Fitting a helical minibinder to a Streptomyces regulatory protein

How can a helix grip a surface that is partly greasy and partly charged? At this site on a Streptomyces regulatory protein, strands display methionine, valine and alanine alongside arginines, and a neighboring loop carries a glutamate. A binder must cover the nonpolar groups while leaving the charges with partners or water. All structures and outcomes here are computed, and nothing has been measured.

Target: MQGIPVDPTRLGRFMVVAPPTPRVTPEGEQRRDRDGRPQWVVAVAVRRPERRAEMVEIVVPGDPGAGLSEGMPVHLDDLECTFWAVGDRSGLSWRASAVTAVSASAAAGSSGGGRKSVASGGER

Starting binder: QSLKEQLKNLLIKAGFSEEVSKVTAGVADTAKNGNYTTDQFLDLMDWLVDLYQKTEEQIKKIFSVLSDFFKKNPAFSKYKGINYEAYLKWKASQ

The predicted pose of the binder on its target:
């Protein structure tokens, strides 16, 4: 098993801290996964319950789109984590099948929005 | 020069790193463009200062720069009440 599935809702909330960039070799060529799909990186902050916020880089297949900006809350689909160790270096790598923006209303959670109007329906 | 770039540069002049300044200005720009509530903005700021482990004095300085900037720029008129005191009140209510 290459990656360990992670439940992102148990990790907490995610916010973009750097827009998506192609994952490139030192020569500038975009890296590809085993299936030939181009890799992109999105840097996000994760806020866990009762834990300090941390930055993680999420590798995704394909361009997640120009709509991801610093400060945007996001959902992560099919989040996986892989431990790696080479010599005396080690770390975690993170992958997701998609990173998508969350609407402002959903990002804030419950808005306390009682009923707003008794509009006369659709007449006019 | 965009308002986002202006705010980033003000934060750099206040002594913050390029990364912290860029992310902070980005959060403000995103909140403006997404029409976030002031509570949503304060929540994102609390997250950001936690991420970068800012001290109370650094947090005061960030909000001083933000407060000044928001009051001077009509595009941020919704956020003109944001300052360190508003942040503390919000945080106490959490």
């Amino acid at each position: 098993m290459q990656g360990i599935p992670v439940d992102p809702t148990r990790l907490g909330r995610f916010m973009v801290v750097a827009p998506p960039t192609p994952r490139v070799t030192p020569e500038g060529e975009q890296r590809r996964d085993r299936d030939g799909r181009p890799q992109w990186v999105v840097a996000v902050a994760v806020r866990r319950p009762e834990r300090r916020a941390e930055m993680v880089e999420i590798v995704v297949p394909g361009d997640p789109g120009a709509g991801l900006s610093e400060g945007m809350p996001v959902h992560l689909d099919d989040l996986e984590c892989t431990f790696w160790a080479v010599g005396d270096r080690s770390g975690l790598s993170w992958r997701a099948s998609a990173v998508t923006a969350v609407s402002a209303s959903a990002a804030a959670g419950s808005s306390g929005g009682g009923r707003k109007s008794v509009a006369s329906g659709g007449e006019r | 020069q965009s308002l986002k770039e202006q705010l980033k540069n003000l934060l750099i002049k206040a002594g913050f790193s390029e990364e912290v300044s860029k992310v902070t200005a980005g959060v403000a720009d995103t909140a403006k463009n997404g029409n976030y509530t002031t509570d949503q903005f304060l929540d994102l700021m609390d997250w950001l200062v936690d991420l970068y482990q800012k001290t109370e004095e650094q947090i005061k300085k960030i909000f001083s720069v933000l407060s000044d900037f928001f009051k001077k720029n009509p595009a941020f008129s919704k956020y003109k009440g944001i300052n360190y005191e508003a942040y503390l009140k919000w945080k106490a209510s959490q």

The 94-residue binder meets the site mainly through its second and third helices. Every substitution is in the binder and is judged against the baseline, the best design so far.

Trial 1. What follows from E19→V in helix 2, where the glutamate only grazes target M55?

Result: The substitution is predicted to destabilize the complex. Valine finds no lasting partner. Binder V23 gains contact with target E70, but binder D50 loses its salt bridge to target R47. A nonpolar group with nothing to cover may suit this position poorly.

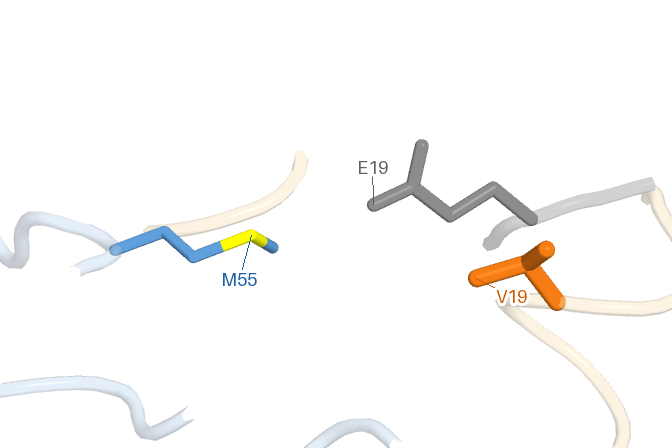
E19→V near target M55, with the old side chain gray, the new one orange and target residues blue. Dashes in these pictures mark polar contacts in a single prediction; the text counts only contacts that most of the models share.

Trial 2. How do K4→E, D50→N and L51→P fare together? K4 in helix 1 pairs with target E70. In helix 3, D50 pairs with target R47 and hydrogen-bonds to the A53 backbone, while L51 rests against target A45, A53, E54 and M55.

Result: The set is predicted to be severely damaging, and no reliable binding arrangement emerges. Reversing one charge, erasing another and putting proline in a helix are all plausible causes.

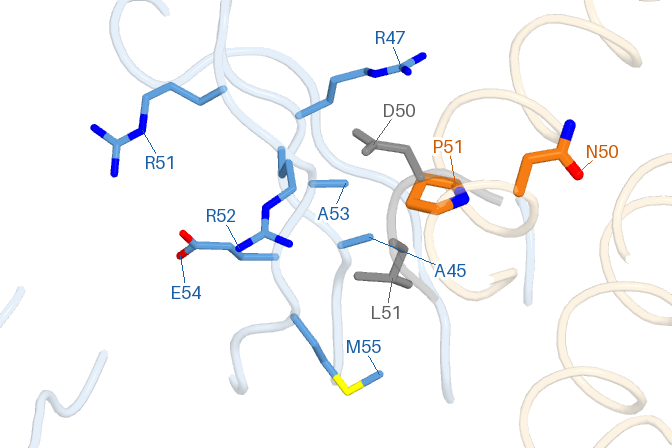
L51→P and D50→N laid onto the earlier pose, near target A45, R47 and R51 through M55.

Trial 3. The loop residue Y36 lies against target A104. What does Y36→I do?

Result: It is predicted to be tolerated, and the baseline stands. Isoleucine also reaches target A104, suggesting that this contact needs no aromatic ring.

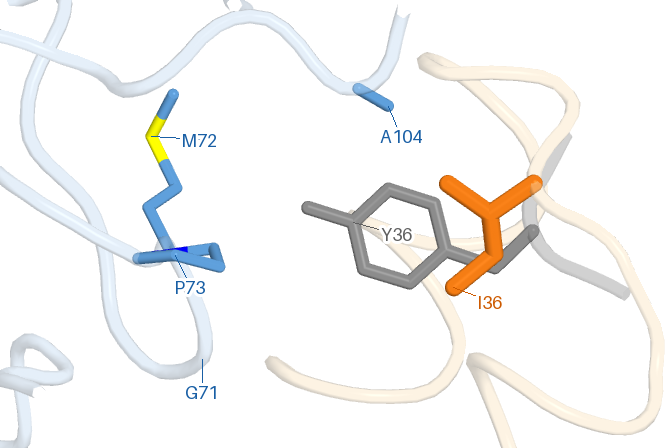
Y36→I beside target G71, M72, P73 and A104.

Trial 4. What if E19→S shortens the side chain that skims target M55?

Result: The predicted effect is neutral. Serine has no consistent partner. Binder V23 and Y36 gain contacts with target E70 and P73, while binder T30 loses its hydrogen bond to the E70 backbone. These changes may offset each other.

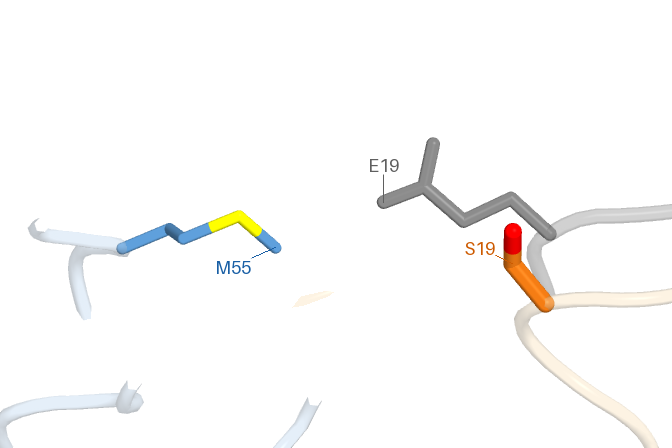
E19→S near target M55.

Trial 5. And E19→Q, which keeps the length of that side chain near target M55 but removes its charge?

Result: This too is predicted to be tolerated, without displacing the baseline. Glutamine brushes target V17, and binder V23 gains contact with target E70. Since serine and glutamine match glutamate and valine falls short, polarity seems to matter more here than charge.

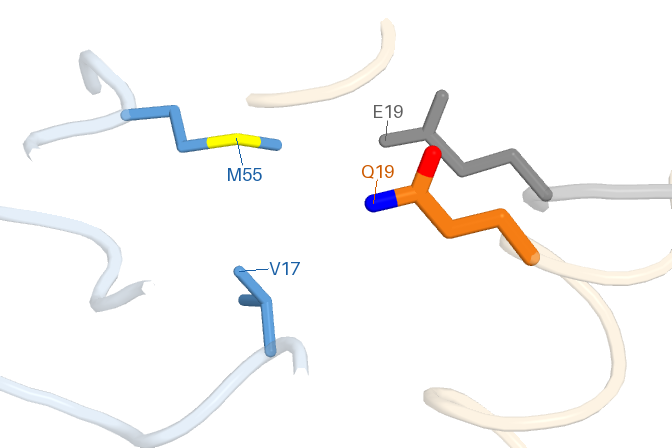
E19→Q near target V17 and M55.

Trial 6. What comes of combining E19→N, G34→E and W47→M? E19 and G34 in helix 2 lightly touch target M55 and A104, respectively. W47 in helix 3 spreads across target R13 to M15 and A45 to R47.

Result: The combination is predicted to stabilize the complex and becomes the baseline. N19 has no regular partner, E34 grazes target A104, and M47 covers target R13, M15 and A45. Binder V23 gains target E70, and binder Y36 and L44 gain target P73. Binder K4 and T30 lose their bonds to target E70, and binder L51 leaves target A45. Flexible methionine may fit the strands more easily than tryptophan, but the credit cannot be divided.

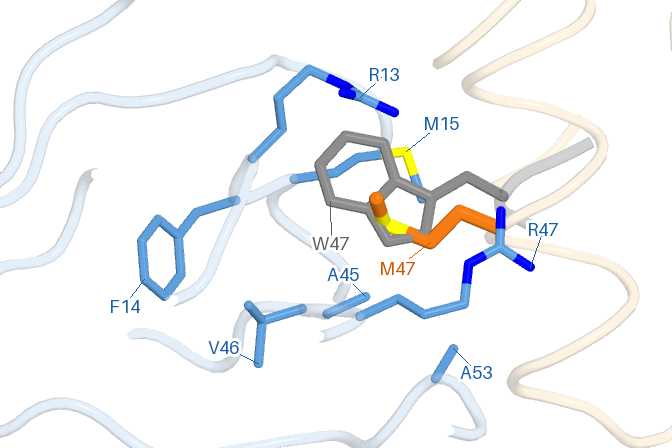
W47→M against target R13, F14, M15, A45, V46, R47 and A53.

Trial 7. What about K22→N, D46→H and Q53→W? K22 in helix 2 leans on target E70, D46 in helix 3 forms a salt bridge with target R47, and the loop residue Q53 skims target R52.

Result: Together they are predicted to be damaging. N22 hydrogen-bonds to target E70, and binder K4 and T30 recover their bonds there, but W53 finds no partner. H46 merely rests against target R47, and binder D50 loses its bridge too. Leaving that arginine unpaired probably outweighs the gains.

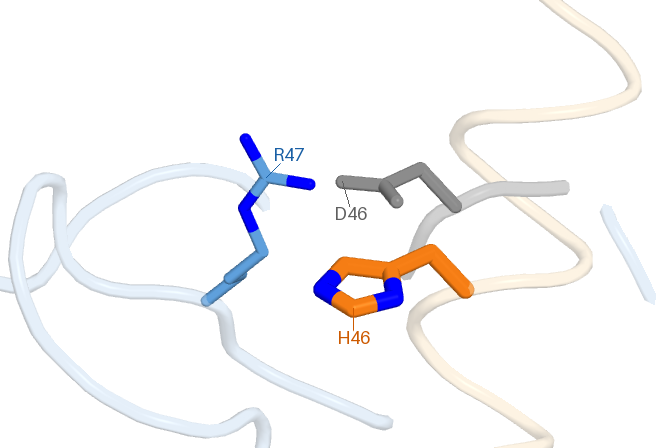
D46→H beside target R47.

Trial 8. L44 in helix 3 contacts target M15 and P73. What happens with L44→A?

Result: The substitution is predicted to be advantageous and joins the baseline. Alanine only brushes target M15 and G71, and binder Y36 leaves target P73. However, binder V27 now meets target E70, and binder T30 hydrogen-bonds to target S69 and the E70 backbone. Removing bulk apparently lets helix 2 settle against the target loop.

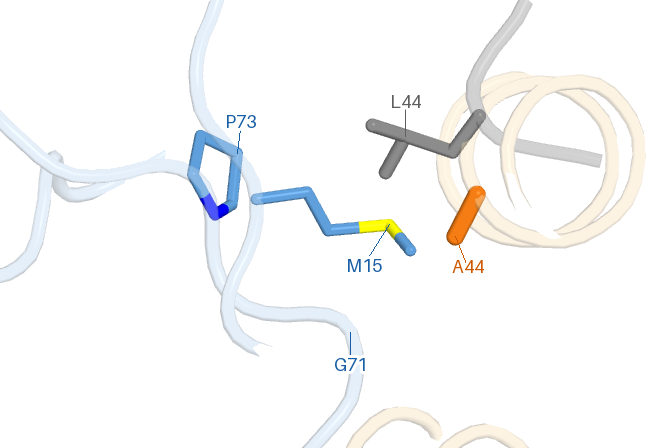
L44→A near target M15, G71 and P73.

Trial 9. How does the complex respond to V27→A, Q40→R and L51→F? V27 in helix 2 sits against target E70 and G71, Q40 in helix 3 grazes target A104, and L51 now covers target V17, A45, A53, E54 and M55.

Result: A large destabilization is predicted. The binder repositions, A27 retains only target G71, and R40 lands near the like-charged target R13. F51 keeps leucine's partners, but binder T30 loses its hydrogen bonds and binder E34 its contact with target M72. Repulsion, lost packing and the larger ring could each contribute.

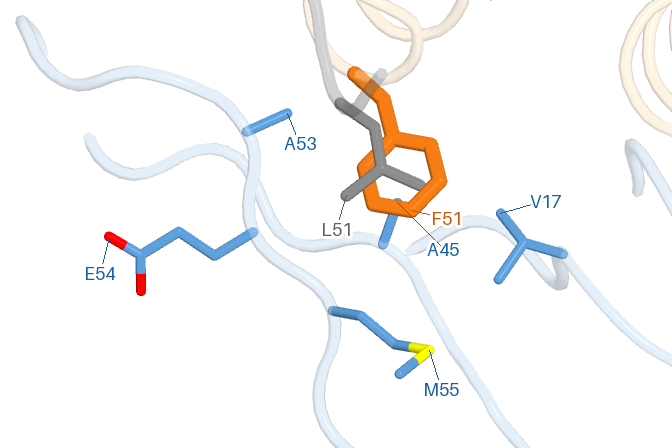
L51→F among target V17, A45, A53, E54 and M55.

Trial 10. V23 in helix 2 lies against target V17 and E70. What is the effect of V23→S?

Result: It is predicted to be tolerated, so valine stays. Serine hydrogen-bonds to the target V17 backbone, while binder L48 and Y36 pick up target V17 and G71, respectively. These contacts may repay the lost nonpolar surface.

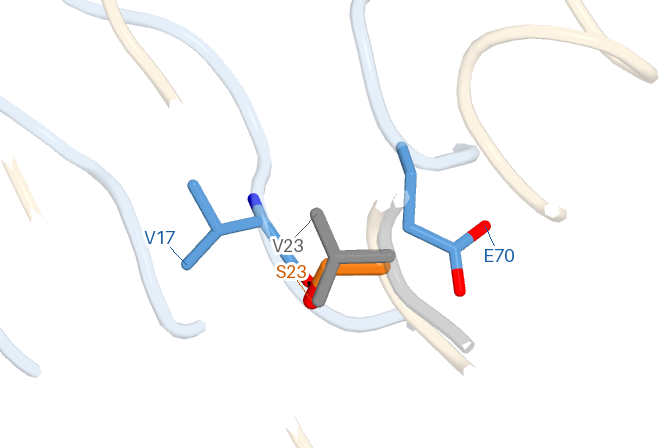
V23→S beside target V17 and E70.

Trial 11. What do V27→Q, L51→F and Y52→W do together? V27 contacts target E70 and G71, L51 covers the patch around target A53, and Y52 in helix 3 skims target M55.

Result: They are predicted to destabilize the complex greatly. The binder moves, Q27 turns to target M15, and W52 has no stable partner. F51 keeps the same neighbors, while binder T30 and E34 again lose their holds on the target loop. Phenylalanine may lever the binder aside, but position 27 also changed in both trials containing it.

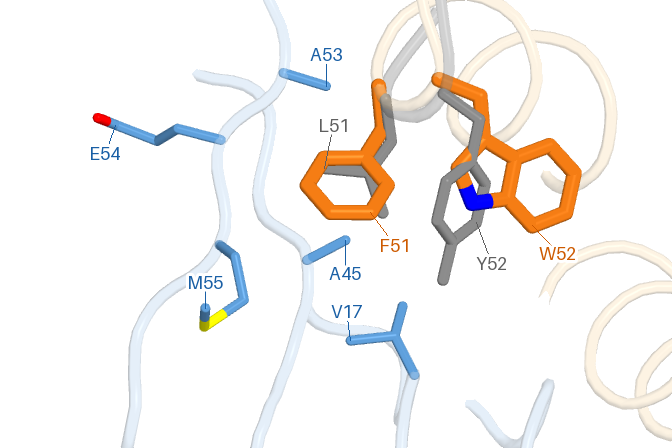
L51→F and Y52→W, with the old binder laid onto the new pose, near target V17, A45, A53, E54 and M55.

Trial 12. How do K22→L, D46→N and L48→R compare with the baseline? K22 now only brushes target E70, D46 pairs with target R47, and L48 in helix 3 grazes target M15.

Result: The prediction is that they are damaging. L22 and R48 remain marginal, N46 makes only faint contact with target R47, and binder Q53 loses a hydrogen bond to target R52. Binder K4 regains its bridge to target E70. As in trial 7, the lost charge at position 46 is a likely but unisolated cause.

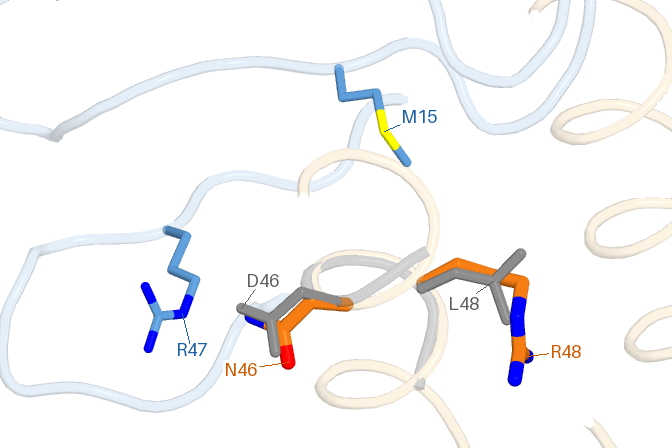
D46→N and L48→R near target M15 and R47.

Trial 13. What follows from K22→F, D50→E and L51→R? K22 skims target E70, D50 binds target R47 and the A53 backbone, and L51 covers target V17, A45 and A53 to M55.

Result: This set is predicted to be highly damaging. F22 rests on target E70. E50 keeps the salt bridge but loses the backbone bond, and R51 no longer reaches target V17. A charge on a largely nonpolar patch is probably costly, and the longer acid may fit less precisely.

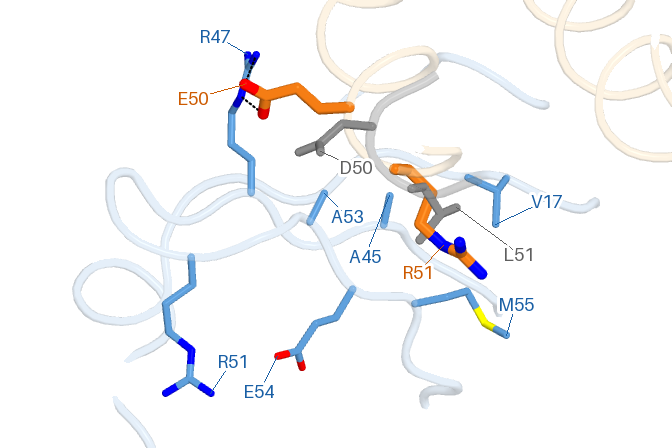
L51→R and D50→E near target V17, A45, R47, R51 and A53 to M55.

Trial 14. What does D50→W do alone, replacing the aspartate that pairs with target R47, touches R52 and hydrogen-bonds to the A53 backbone?

Result: The complex is predicted to be destabilized. Tryptophan lies against target R47, R51 and R52 but makes neither polar bond. Broad contact with arginines seems a poor replacement for a well-placed carboxylate.

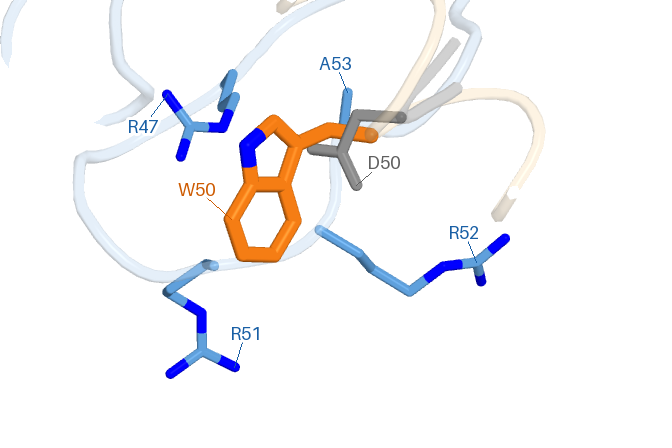
D50→W beside target R47, R51, R52 and A53.

Trial 15. What about E34→A, A44→E and Q53→T? E34 rests on target M72, A44 lightly touches target M15 and G71, and Q53 hydrogen-bonds to target R52.

Result: Heavy damage to the complex is predicted. E44 bridges to target R13 and contacts M15, but A34 has no lasting partner and T53 loses the hydrogen bond. Binder V27 leaves target E70, and binder T30 leaves target S69. Renewed bulk at position 44 may undo the fit from trial 8, though the other substitutions could share the blame.

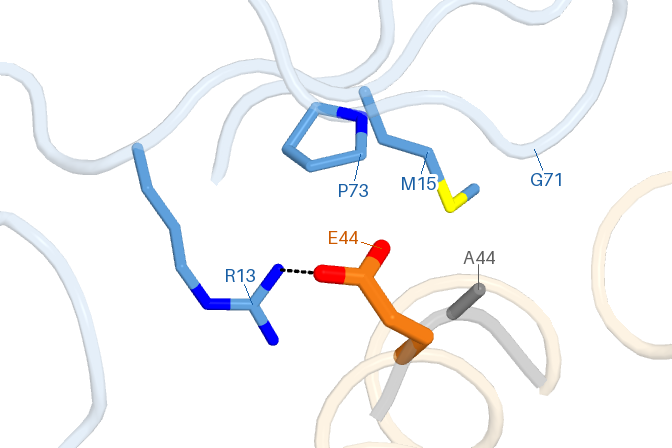
A44→E near target R13, M15, G71 and P73.

Trial 16. What happens when V27→L enlarges the residue lying against target E70 and G71?

Result: The change is predicted to be tolerated, and the baseline is kept. Leucine touches both more lightly, while binder Y36 gains a hydrogen bond to the target G71 backbone. The extra size seems to bring no tighter fit.

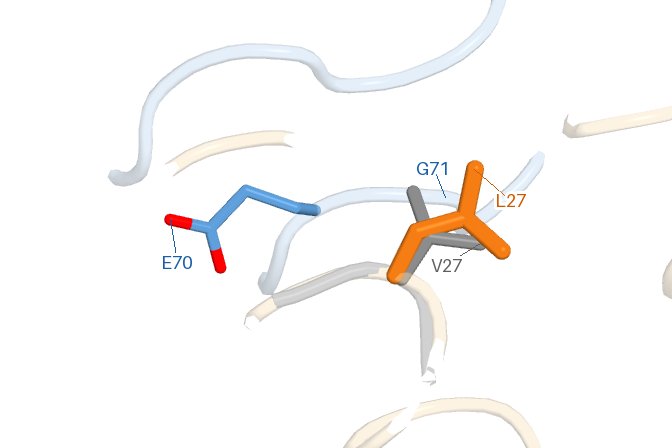
V27→L beside target E70 and G71.

The best design overall comes from trial 8 and carries E19→N, G34→E, L44→A and W47→M. Its complex is confidently modelled and predicted to be far more stable than the starting one.

Final binder: QSLKEQLKNLLIKAGFSENVSKVTAGVADTAKNENYTTDQFLDAMDMLVDLYQKTEEQIKKIFSVLSDFFKKNPAFSKYKGINYEAYLKWKASQ

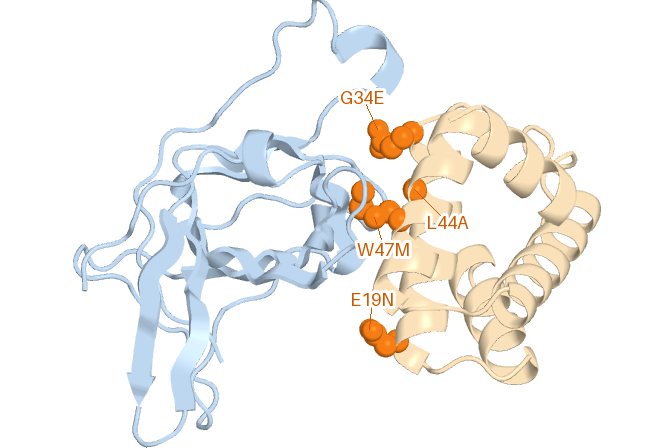
The whole final complex, with the target pale blue, the binder pale orange and side chains that differ from the start as orange spheres.

The predictions favor a helix 3 that puts acids against the target's arginines: binder D43 with target R13, and binder D46 and D50 with target R47. Support is most direct for D50, which also binds the target A53 backbone. Binder M47 and L51 supply nonpolar cover for the strands around target M15, V17 and A45, and binder Q53 hydrogen-bonds to target R52. A small residue at binder position 44 appears to let binder V27, T30 and E34 meet the target loop from S69 to M72. Binder position 19 does best with polar side chains, while 23 accepts serine, 27 leucine and 36 isoleucine.

The predictions argue against leaving target R47 unpaired and against bulk at binder position 44. On evidence from combined substitutions only, they also discourage positive charge near target R13, and proline, phenylalanine or arginine in place of binder L51.